# Shaping an antibody interface against a Kineococcus N-acetyltransferase

The target is an N-acetyltransferase from Kineococcus: MSTADDLVVTHDEQAHRWEGRLDGEVVALADYVPRGSSIAMVHTEVDPRHENQGLATKVVDAALADVRARGLKVVPACSFVRLHVRRHAEEYADIL

The starting antibody Fv, with its heavy chain (HC) and light chain (LC) each numbered sequentially, is: VH: QVQLVQSGAEVKKPGASVKVSCKASGYTFTDLDINWVRQAPGQGLEWMGWIWPELGITDYAQKVQGRVTMTADTSTSTAYMDLRSLRSDDTAVYYCAREYEYGEGTMFDVWGQGTTVTVSS VL: DIVMTQTPLSLSVTPGQPASISCKSSQSLYLRDFKYSLYWYLQKPGQPPQLLIYEASKRFSGVPDRFSGSGSGTDFTLKISRVEAEDVGIYYCMQSKYSPYTFGQGTKVEIK

A model of the two together, with the target as the first chain:
Amino acid sequence: MSTADDLVVTHDEQAHRWEGRLDGEVVALADYVPRGSSIAMVHTEVDPRHENQGLATKVVDAALADVRARGLKVVPACSFVRLHVRRHAEEYADIL
Amino acid sequence: QVQLVQSGAEVKKPGASVKVSCKASGYTFTDLDINWVRQAPGQGLEWMGWIWPELGITDYAQKVQGRVTMTADTSTSTAYMDLRSLRSDDTAVYYCAREYEYGEGTMFDVWGQGTTVTVSS
Amino acid sequence: DIVMTQTPLSLSVTPGQPASISCKSSQSLYLRDFKYSLYWYLQKPGQPPQLLIYEASKRFSGVPDRFSGSGSGTDFTLKISRVEAEDVGIYYCMQSKYSPYTFGQGTKVEIK
């Protein structure tokens, strides 16, 4: 049985989103809108069949690491991402 | 207890700007975001954007993008909404609202009294 | 943008009778653990909006128990078991799961 530790997160640049997959199936995602030197994270979603496994957090963590690696800033436009980065403000200060 | 008090009514001509203030009290201003919502006469509520007061980070509705600037002065616990290049269809009551965090979602638990902005020639 | 559709847009209610307002979203508002990013506000005449219901079904502090919210996914309902004169105003549903935040068109409740 797949677990959250098996989640594979990929960045789809054409769709402007990160996708989390279990067994090849997309089960979580985070959408963004480019804004020049920053990106706005506008939506997160988890497949209802996989709720309460921390999948949204894992996708957002991977997305924020990707933003940092690309030298960009993030606008936490959706409430899930905004709450997450506020709870971890010291960790994400460099990309806010 | 928790209160948002807004600046008074404004009458403006087309092309002018207006700056509405929203003074917070009864809580730690930097803990929670301030949203701006407007309501044209006889119309529903329209979200304009929010500001994260501590960091000055903002997100604006596309309809007002480029004409609005939201700021916060943490030393006075006051948020501001500056709307430029005013048109007659910007005539509305402008509200500030505190966004309270609960679990994965947020809600507007405290609202200011509203500021009427009238744009007429 | 997520469209929030309220029905009816206007209600005329005999005092003491029930009222029911529907709100439908163009996409699911599900968060987790049967929680939804769906909120109900009442705007009484001449006043700012005030929060009534959060997470689709939870009454905010000080809201009378004659108000109840229900629903899931995309379909939500606000019920007033016995409408009183103080309940007159415009009721709005709102979602905050997606940016931009969006409101329904409003439902005006009047006493006849």
């Amino acid at each position: 049985m797949s677990t959250a530790d098996d989640l594979v997160v990929t960045h789809d640049e054409q769709a402007h989103r990160w996708e989390g997959r279990l067994d090849g199936e997309v089960v979580a995602l985070a959408d963004y809108v480019p804004r020049g030197s920053s990106i706005a994270m506008v939506h997160t979603e988890v497949d209802p069949r996989h709720e309460n496994q921390g999948l949204a957090t894992k996708v957002v963590d991977a997305a924020l690491a990707d933003v940092r690696a690309r030298g960009l800033k993030v606008v936490p436009a959706c409430s899930f991402v905004r709450l997450h980065v506020r709870r971890h403000a010291e960790e994400y200060a460099d990309i806010l | 207890q928790v209160q948002l008090v807004q600046s008074g009514a404004e009458v403006k001509k087309p092309g002018a700007s207006v700056k509405v203030s929203c003074k917070a009290s009864g809580y730690t201003f930097t803990d929670l975001d301030i949203n701006w919502v407007r309501q044209a006469p006889g119309q529903g509520l329209e979200w304009m954007g929010w500001i994260w007061p501590e960091l000055g980070i903002t997100d604006y509705a596309q309809k007002v993008q480029g004409r609005v600037t939201m700021t916060a002065d943490t030393s006075t616990s006051t948020a501001y909404m500056d709307l430029r290049s005013l048109r007659s269809d910007d005539t509305a009551v402008y509200y500030c609202a505190r966004e309270y965090e609960y679990g994965e979602g947020t809600m507007f638990d405290v609202w200011g009294q509203g500021t009427t902005v009238t744009v007429s020639s | 943008d997520i469209v929030m559709t309220q029905t009816p847009l206007s209600l005329s209610v005999t005092p003491g009778q029930p009222a029911s307002i529907s709100c439908k979203s163009s996409q699911s508002l599900y968060l987790r653990d049967f929680k939804y990013s769906l909120y109900w506000y009442l705007q009484k005449p001449g006043q700012p909006p005030q929060l009534l219901i959060y997470e689709a079904s939870k009454r905010f502090s000080g809201v009378p128990d004659r108000f109840s919210g229900s629903g899931s996914g995309t379909d939500f309902t606000l019920k007033i078991s016995r409408v009183e004169a103080e309940d007159v105003g415009i009721y709005y549903c709102m979602q905050s799961k997606y940016s931009p935040y969006t409101f329904g068109q409003g439902t005006k409740v009047e006493i006849k």

All structures and binding outcomes described here are computed predictions, not experimental measurements.

## The heavy-chain loops

Problem: HC Trp50, in CDR-H2, rests against target Pro76 and Arg82. What happens with the swap HC Trp50 to Asp?

Solution: The candidate underperforms the starting design in silico, so the start remains the parent sequence. No reliable binding pose emerges. An acid might seem a natural partner for arginine, but Asp probably cannot replace the broad surface that tryptophan lays against these residues.

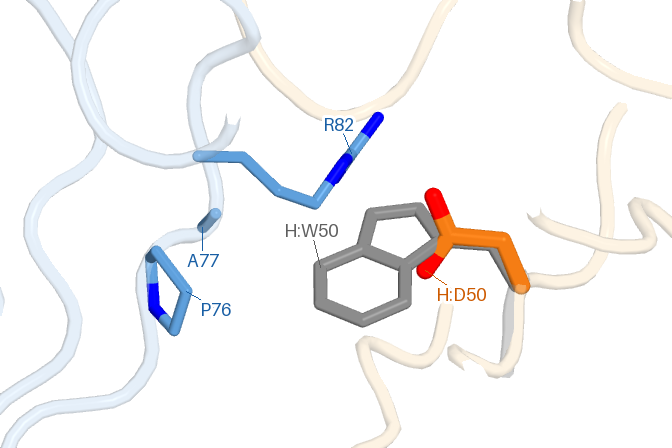
HC Trp50 to Asp, overlaid on the parent pose, with the old side chain in gray, the new one in orange, and target Pro76, Ala77 and Arg82 in blue. Each close-up shows one of several predicted models, with close polar atoms joined by dashes; the discussion ignores those that don't recur across predictions.

Problem: In CDR-H3, HC Glu104 only grazes target Ser79, Phe80 and Leu83. Does reversing its charge, HC Glu104 to Arg, make a difference?

Solution: The candidate ties with the parent sequence in silico, and the swap is not kept. The arginine lies against target Phe80 and forms a backbone hydrogen bond with target Ser79. These contacts bring no net benefit, suggesting that little depends on this side chain.

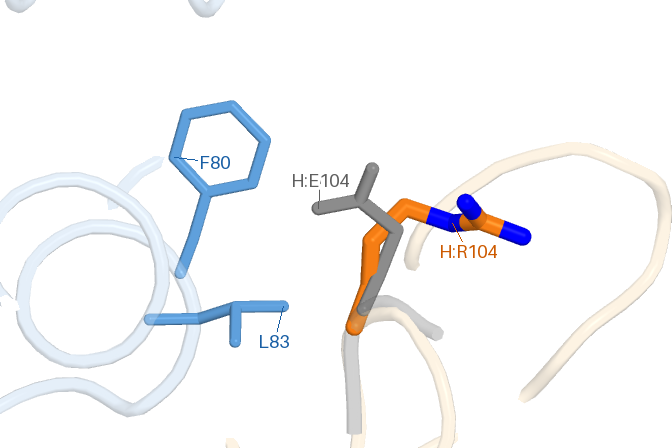
HC Glu104 to Arg, with target Phe80 and Leu83.

Problem: HC Glu101, also in CDR-H3, touches target Leu83 and forms a salt bridge with target Arg86. How does the shorter acid fare in HC Glu101 to Asp?

Solution: Predicted performance is about level, and the parent sequence stands. Asp still touches target Leu83 but loses the salt bridge. That loss may be cheap because HC Asp33 also pairs with target Arg86 in the starting design.

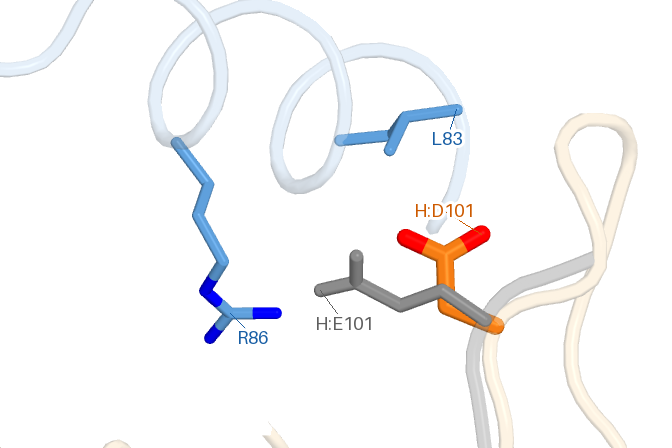
HC Glu101 to Asp, with target Leu83 and Arg86.

Problem: HC Trp52, in CDR-H2, spreads across target Pro76 and the target's helical residues Arg82, Val85 and Arg86. What comes of trading one aromatic ring for another, HC Trp52 to Tyr?

Solution: Tyrosine underperforms in silico, so tryptophan stays. The candidate cannot be placed on the target with confidence. A likely explanation is that this patch needs the size and shape of tryptophan's fused rings.

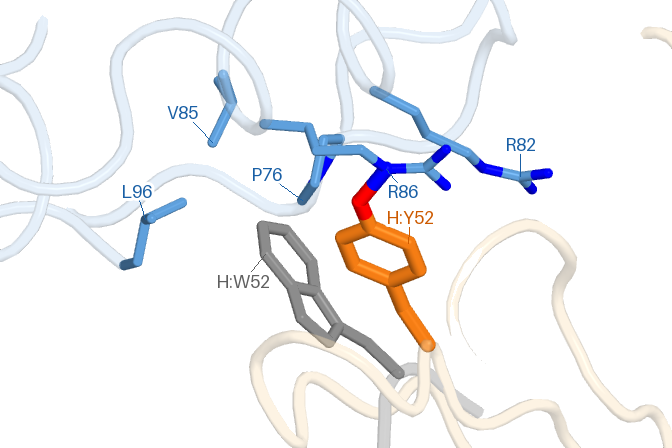
HC Trp52 to Tyr, with target Pro76, Arg82, Val85, Arg86 and Leu96.

## Light-chain contacts with Glu51 and Ser79 of the target

Problem: LC Tyr30, in CDR-L1, leans on Glu51 in a target loop and hydrogen-bonds to it. What does LC Tyr30 to Lys do?

Solution: Little changes in silico, and the swap is set aside. Lysine forms no salt bridge with target Glu51 and merely brushes target Pro48. The tyrosine's contacts therefore seem dispensable, and placing an opposite charge nearby does not guarantee a pairing.

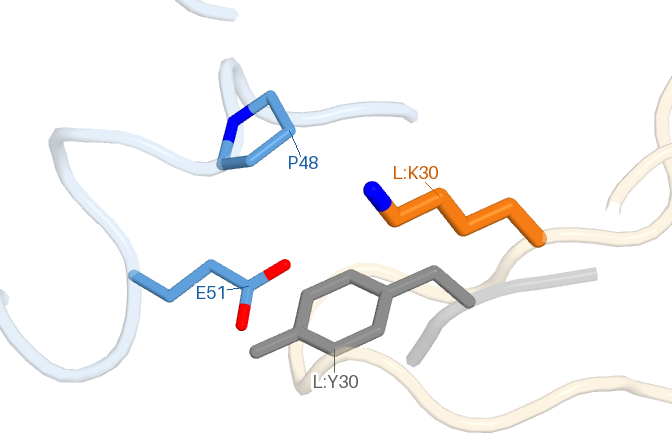
LC Tyr30 to Lys, with target Pro48 and Glu51.

Problem: LC Ser96, in CDR-L3, makes a backbone hydrogen bond with Ser79 in a target helix. How does LC Ser96 to Asn compare?

Solution: This candidate outperforms the parent sequence in silico and takes its place. Asn keeps the same kind of bond to target Ser79, while contacts shift elsewhere. LC Tyr30 now rests on target Pro48, LC Asp33 gains a backbone hydrogen bond with target Glu51, and LC Lys97 forms a salt bridge with target Glu45. Meanwhile, HC Trp52 comes off target Arg82. The benefit plausibly comes from the light chain settling more fully onto the target.

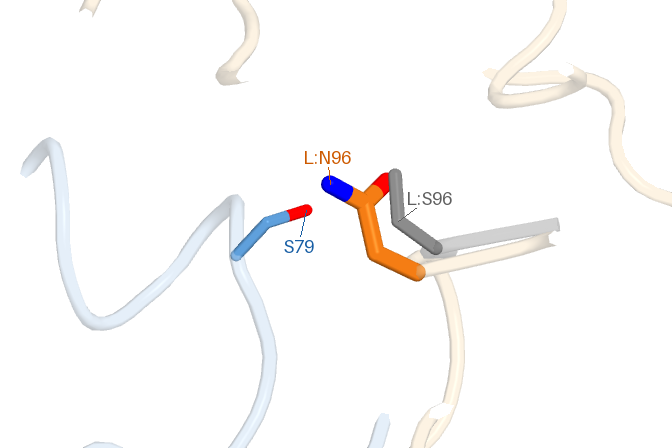
LC Ser96 to Asn, with target Ser79.

## Around the target's arginines

Problem: HC Asp59, in CDR-H2, forms a salt bridge with target Arg35 and touches target Val75, both on strands. What follows from HC Asp59 to Gln?

Solution: In silico, the candidate underperforms the new parent sequence and is dropped. Glutamine contacts target Ala77 in place of the old partners. A neutral amide cannot form the salt bridge, which probably accounts for the decline.

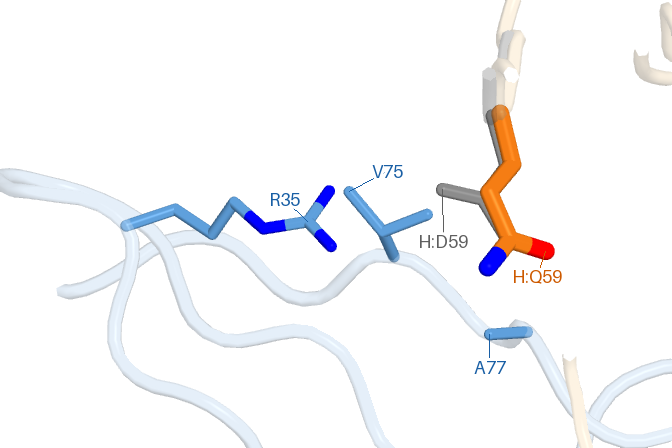
HC Asp59 to Gln, with target Arg35, Val75 and Ala77.

Problem: HC Glu101 still touches target Leu83 and pairs with target Arg86. How does HC Glu101 to Asp fare in a parent sequence carrying LC Asn96?

Solution: Here the swap outperforms in silico and is carried forward. Asp stays against target Leu83 and now forms a salt bridge with target Arg87. In addition, LC Leu31 and LC Arg32 settle against target Phe80, and LC Asn96 against target Ser79. Since the same swap is neutral alongside LC Ser96, its value depends on context, perhaps because LC Asn96 shifts the pose enough to bring a new arginine within reach.

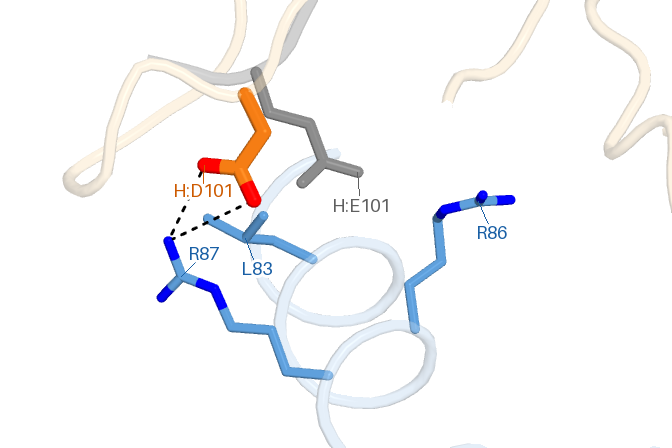
HC Glu101 to Asp, with target Leu83, Arg86 and Arg87.

Problem: LC Tyr101, in CDR-L3, hydrogen-bonds to target Arg82. What is the effect of LC Tyr101 to Lys?

Solution: The candidate underperforms by a wide margin in silico, and tyrosine is retained. Lysine puts a positive charge close to target Arg82, making repulsion the likely cause. Packing is also lost elsewhere, between HC Asp33 and target Arg86, HC Trp52 and target Ala89, and LC Leu31 and target Phe80.

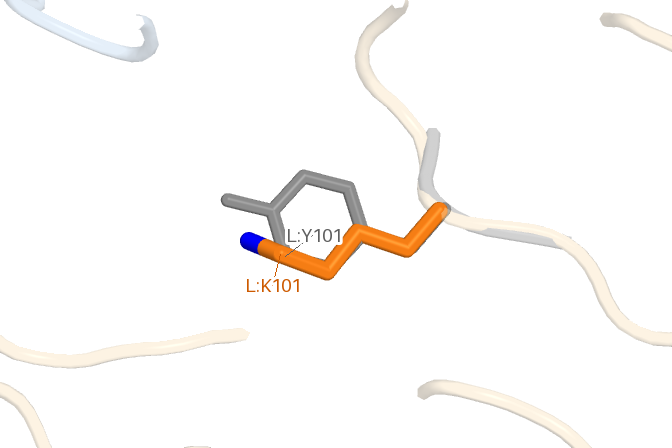
LC Tyr101 to Lys, with the parent binder overlaid on the candidate's pose.

## The target's nonpolar patches

Problem: LC Ser99, in CDR-L3, nestles against target Val42 and Ala77, and its backbone hydrogen-bonds to that of the valine. How does a larger, nonpolar side chain do in LC Ser99 to Leu?

Solution: Leucine underperforms severely in silico and is not adopted. The prediction yields no dependable pose. Although the neighbors are nonpolar, backbone pairing requires a close approach, and leucine may simply be too bulky.

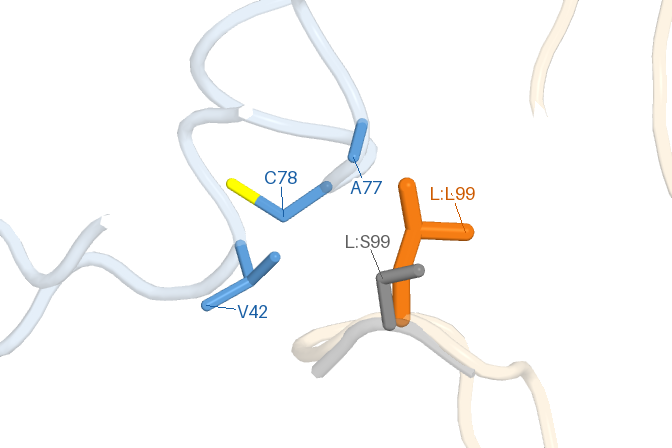
LC Ser99 to Leu, overlaid on the parent pose, with target Val42, Ala77 and Cys78.

Problem: In the current parent sequence, HC Trp52 covers target Val85, Arg86, Ala89 and Leu96. What happens with HC Trp52 to Glu?

Solution: The swap underperforms badly in silico, leaving the parent sequence unchanged. The candidate's placement is too uncertain to assign contacts. Together with the tyrosine result, this suggests that the mostly nonpolar patch needs a large, flat cover, which a possible charge pair with target Arg86 cannot replace.

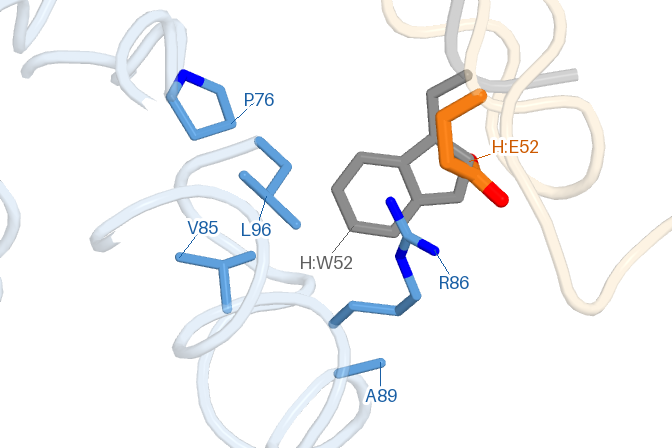
HC Trp52 to Glu, with target Pro76, Val85, Arg86, Ala89 and Leu96.

Problem: HC Ile57, in CDR-H2, sits against Leu96, the target's C-terminal residue. What does HC Ile57 to Ala change?

Solution: Alanine greatly underperforms in silico, so isoleucine remains. The smaller side chain holds no consistent contact with the target. It is presumably too short to reach target Leu96, giving up a hydrophobic contact that looks modest but appears important.

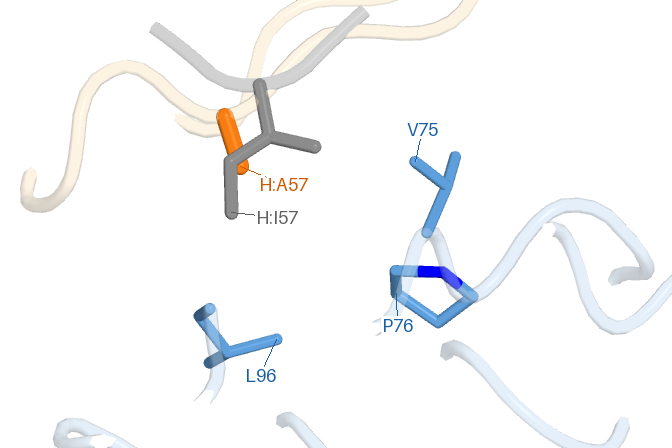
HC Ile57 to Ala, with target Val75, Pro76 and Leu96.

## The CDR3 loops

Problem: LC Lys97, in CDR-L3, forms a salt bridge with Glu45 on a target strand. What results from removing the side chain with LC Lys97 to Gly?

Solution: The candidate outperforms in silico and becomes the parent sequence. The salt bridge disappears, and glycine makes a backbone hydrogen bond with target His43. LC Leu31 now pairs backbone to backbone with target Val46, which LC Arg32 also touches, while HC Leu55 loses contact with target Leu96. Glycine's small size and flexibility may let the light-chain loops fit the strand more closely, outweighing the lost charge pair.

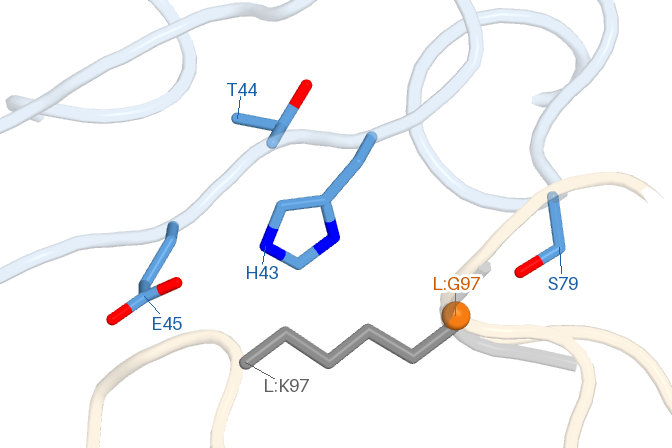
LC Lys97 to Gly, with target His43, Thr44, Glu45 and Ser79.

Problem: HC Glu99, in CDR-H3, forms a salt bridge with target Arg82. How does shortening it, HC Glu99 to Asp, play out?

Solution: The shorter acid underperforms in silico, and glutamate is kept. Asp still forms the salt bridge, so the contacts do not explain the difference. Its reduced reach may give a less favorable geometry.

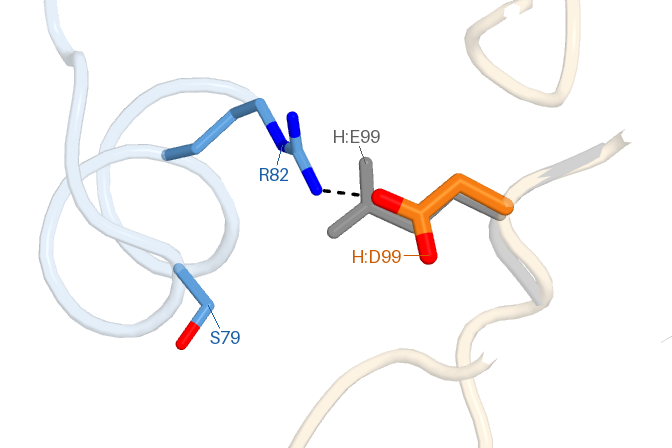
HC Glu99 to Asp, with target Ser79 and Arg82.

Problem: LC Tyr101 still hydrogen-bonds to target Arg82. How does another polar ring compare in LC Tyr101 to His?

Solution: Histidine underperforms in silico and is not carried forward. It preserves a hydrogen bond to target Arg82, but HC Trp50 loses touch with target Val75, as does LC Leu31 with target Thr44. Because lysine here also disrupts contacts on both chains, tyrosine may help position the wider interface.

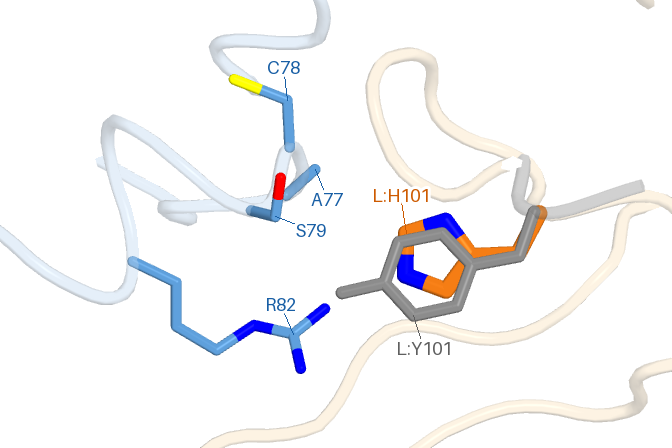
LC Tyr101 to His, with target Ala77, Cys78, Ser79 and Arg82.

## The whole interface

The best design combines LC Ser96 to Asn, HC Glu101 to Asp and LC Lys97 to Gly. It far outperforms the start in silico, and its interface is predicted with confidence.

Its sequence is: VH: QVQLVQSGAEVKKPGASVKVSCKASGYTFTDLDINWVRQAPGQGLEWMGWIWPELGITDYAQKVQGRVTMTADTSTSTAYMDLRSLRSDDTAVYYCAREYDYGEGTMFDVWGQGTTVTVSS VL: DIVMTQTPLSLSVTPGQPASISCKSSQSLYLRDFKYSLYWYLQKPGQPPQLLIYEASKRFSGVPDRFSGSGSGTDFTLKISRVEAEDVGIYYCMQNGYSPYTFGQGTKVEIK

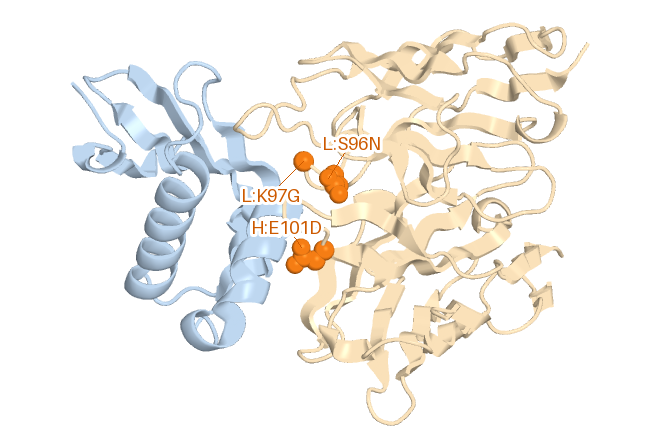
The final complex, with the target in pale blue, the binder in pale orange, and side chains that differ from the start as orange spheres.

Against this target, the predictions favor acids facing the arginines: HC Asp33 at target Arg82 and Arg86, HC Asp59 at target Arg35, HC Glu99 at target Arg82, and HC Asp101 at target Arg87. Length matters, with Glu preferred at HC position 99 and Asp at HC position 101 once LC Asn96 is present. They also favor large hydrophobic side chains in CDR-H2, where HC Trp50, Trp52 and Ile57 together cover target Val75, Pro76, Val85, Ala89 and Leu96.

In CDR-L3, the predicted preference is for compact LC Gly97 and Ser99 along the target strand, polar LC Asn96 at target Ser79, and LC Tyr101 beside target Arg82. HC position 104 and LC position 30 each tolerate the swap tried. The predictions argue against shrinking the CDR-H2 hydrophobic residues, neutralizing HC Asp59, adding bulk at LC Ser99, or placing a positive charge next to target Arg82.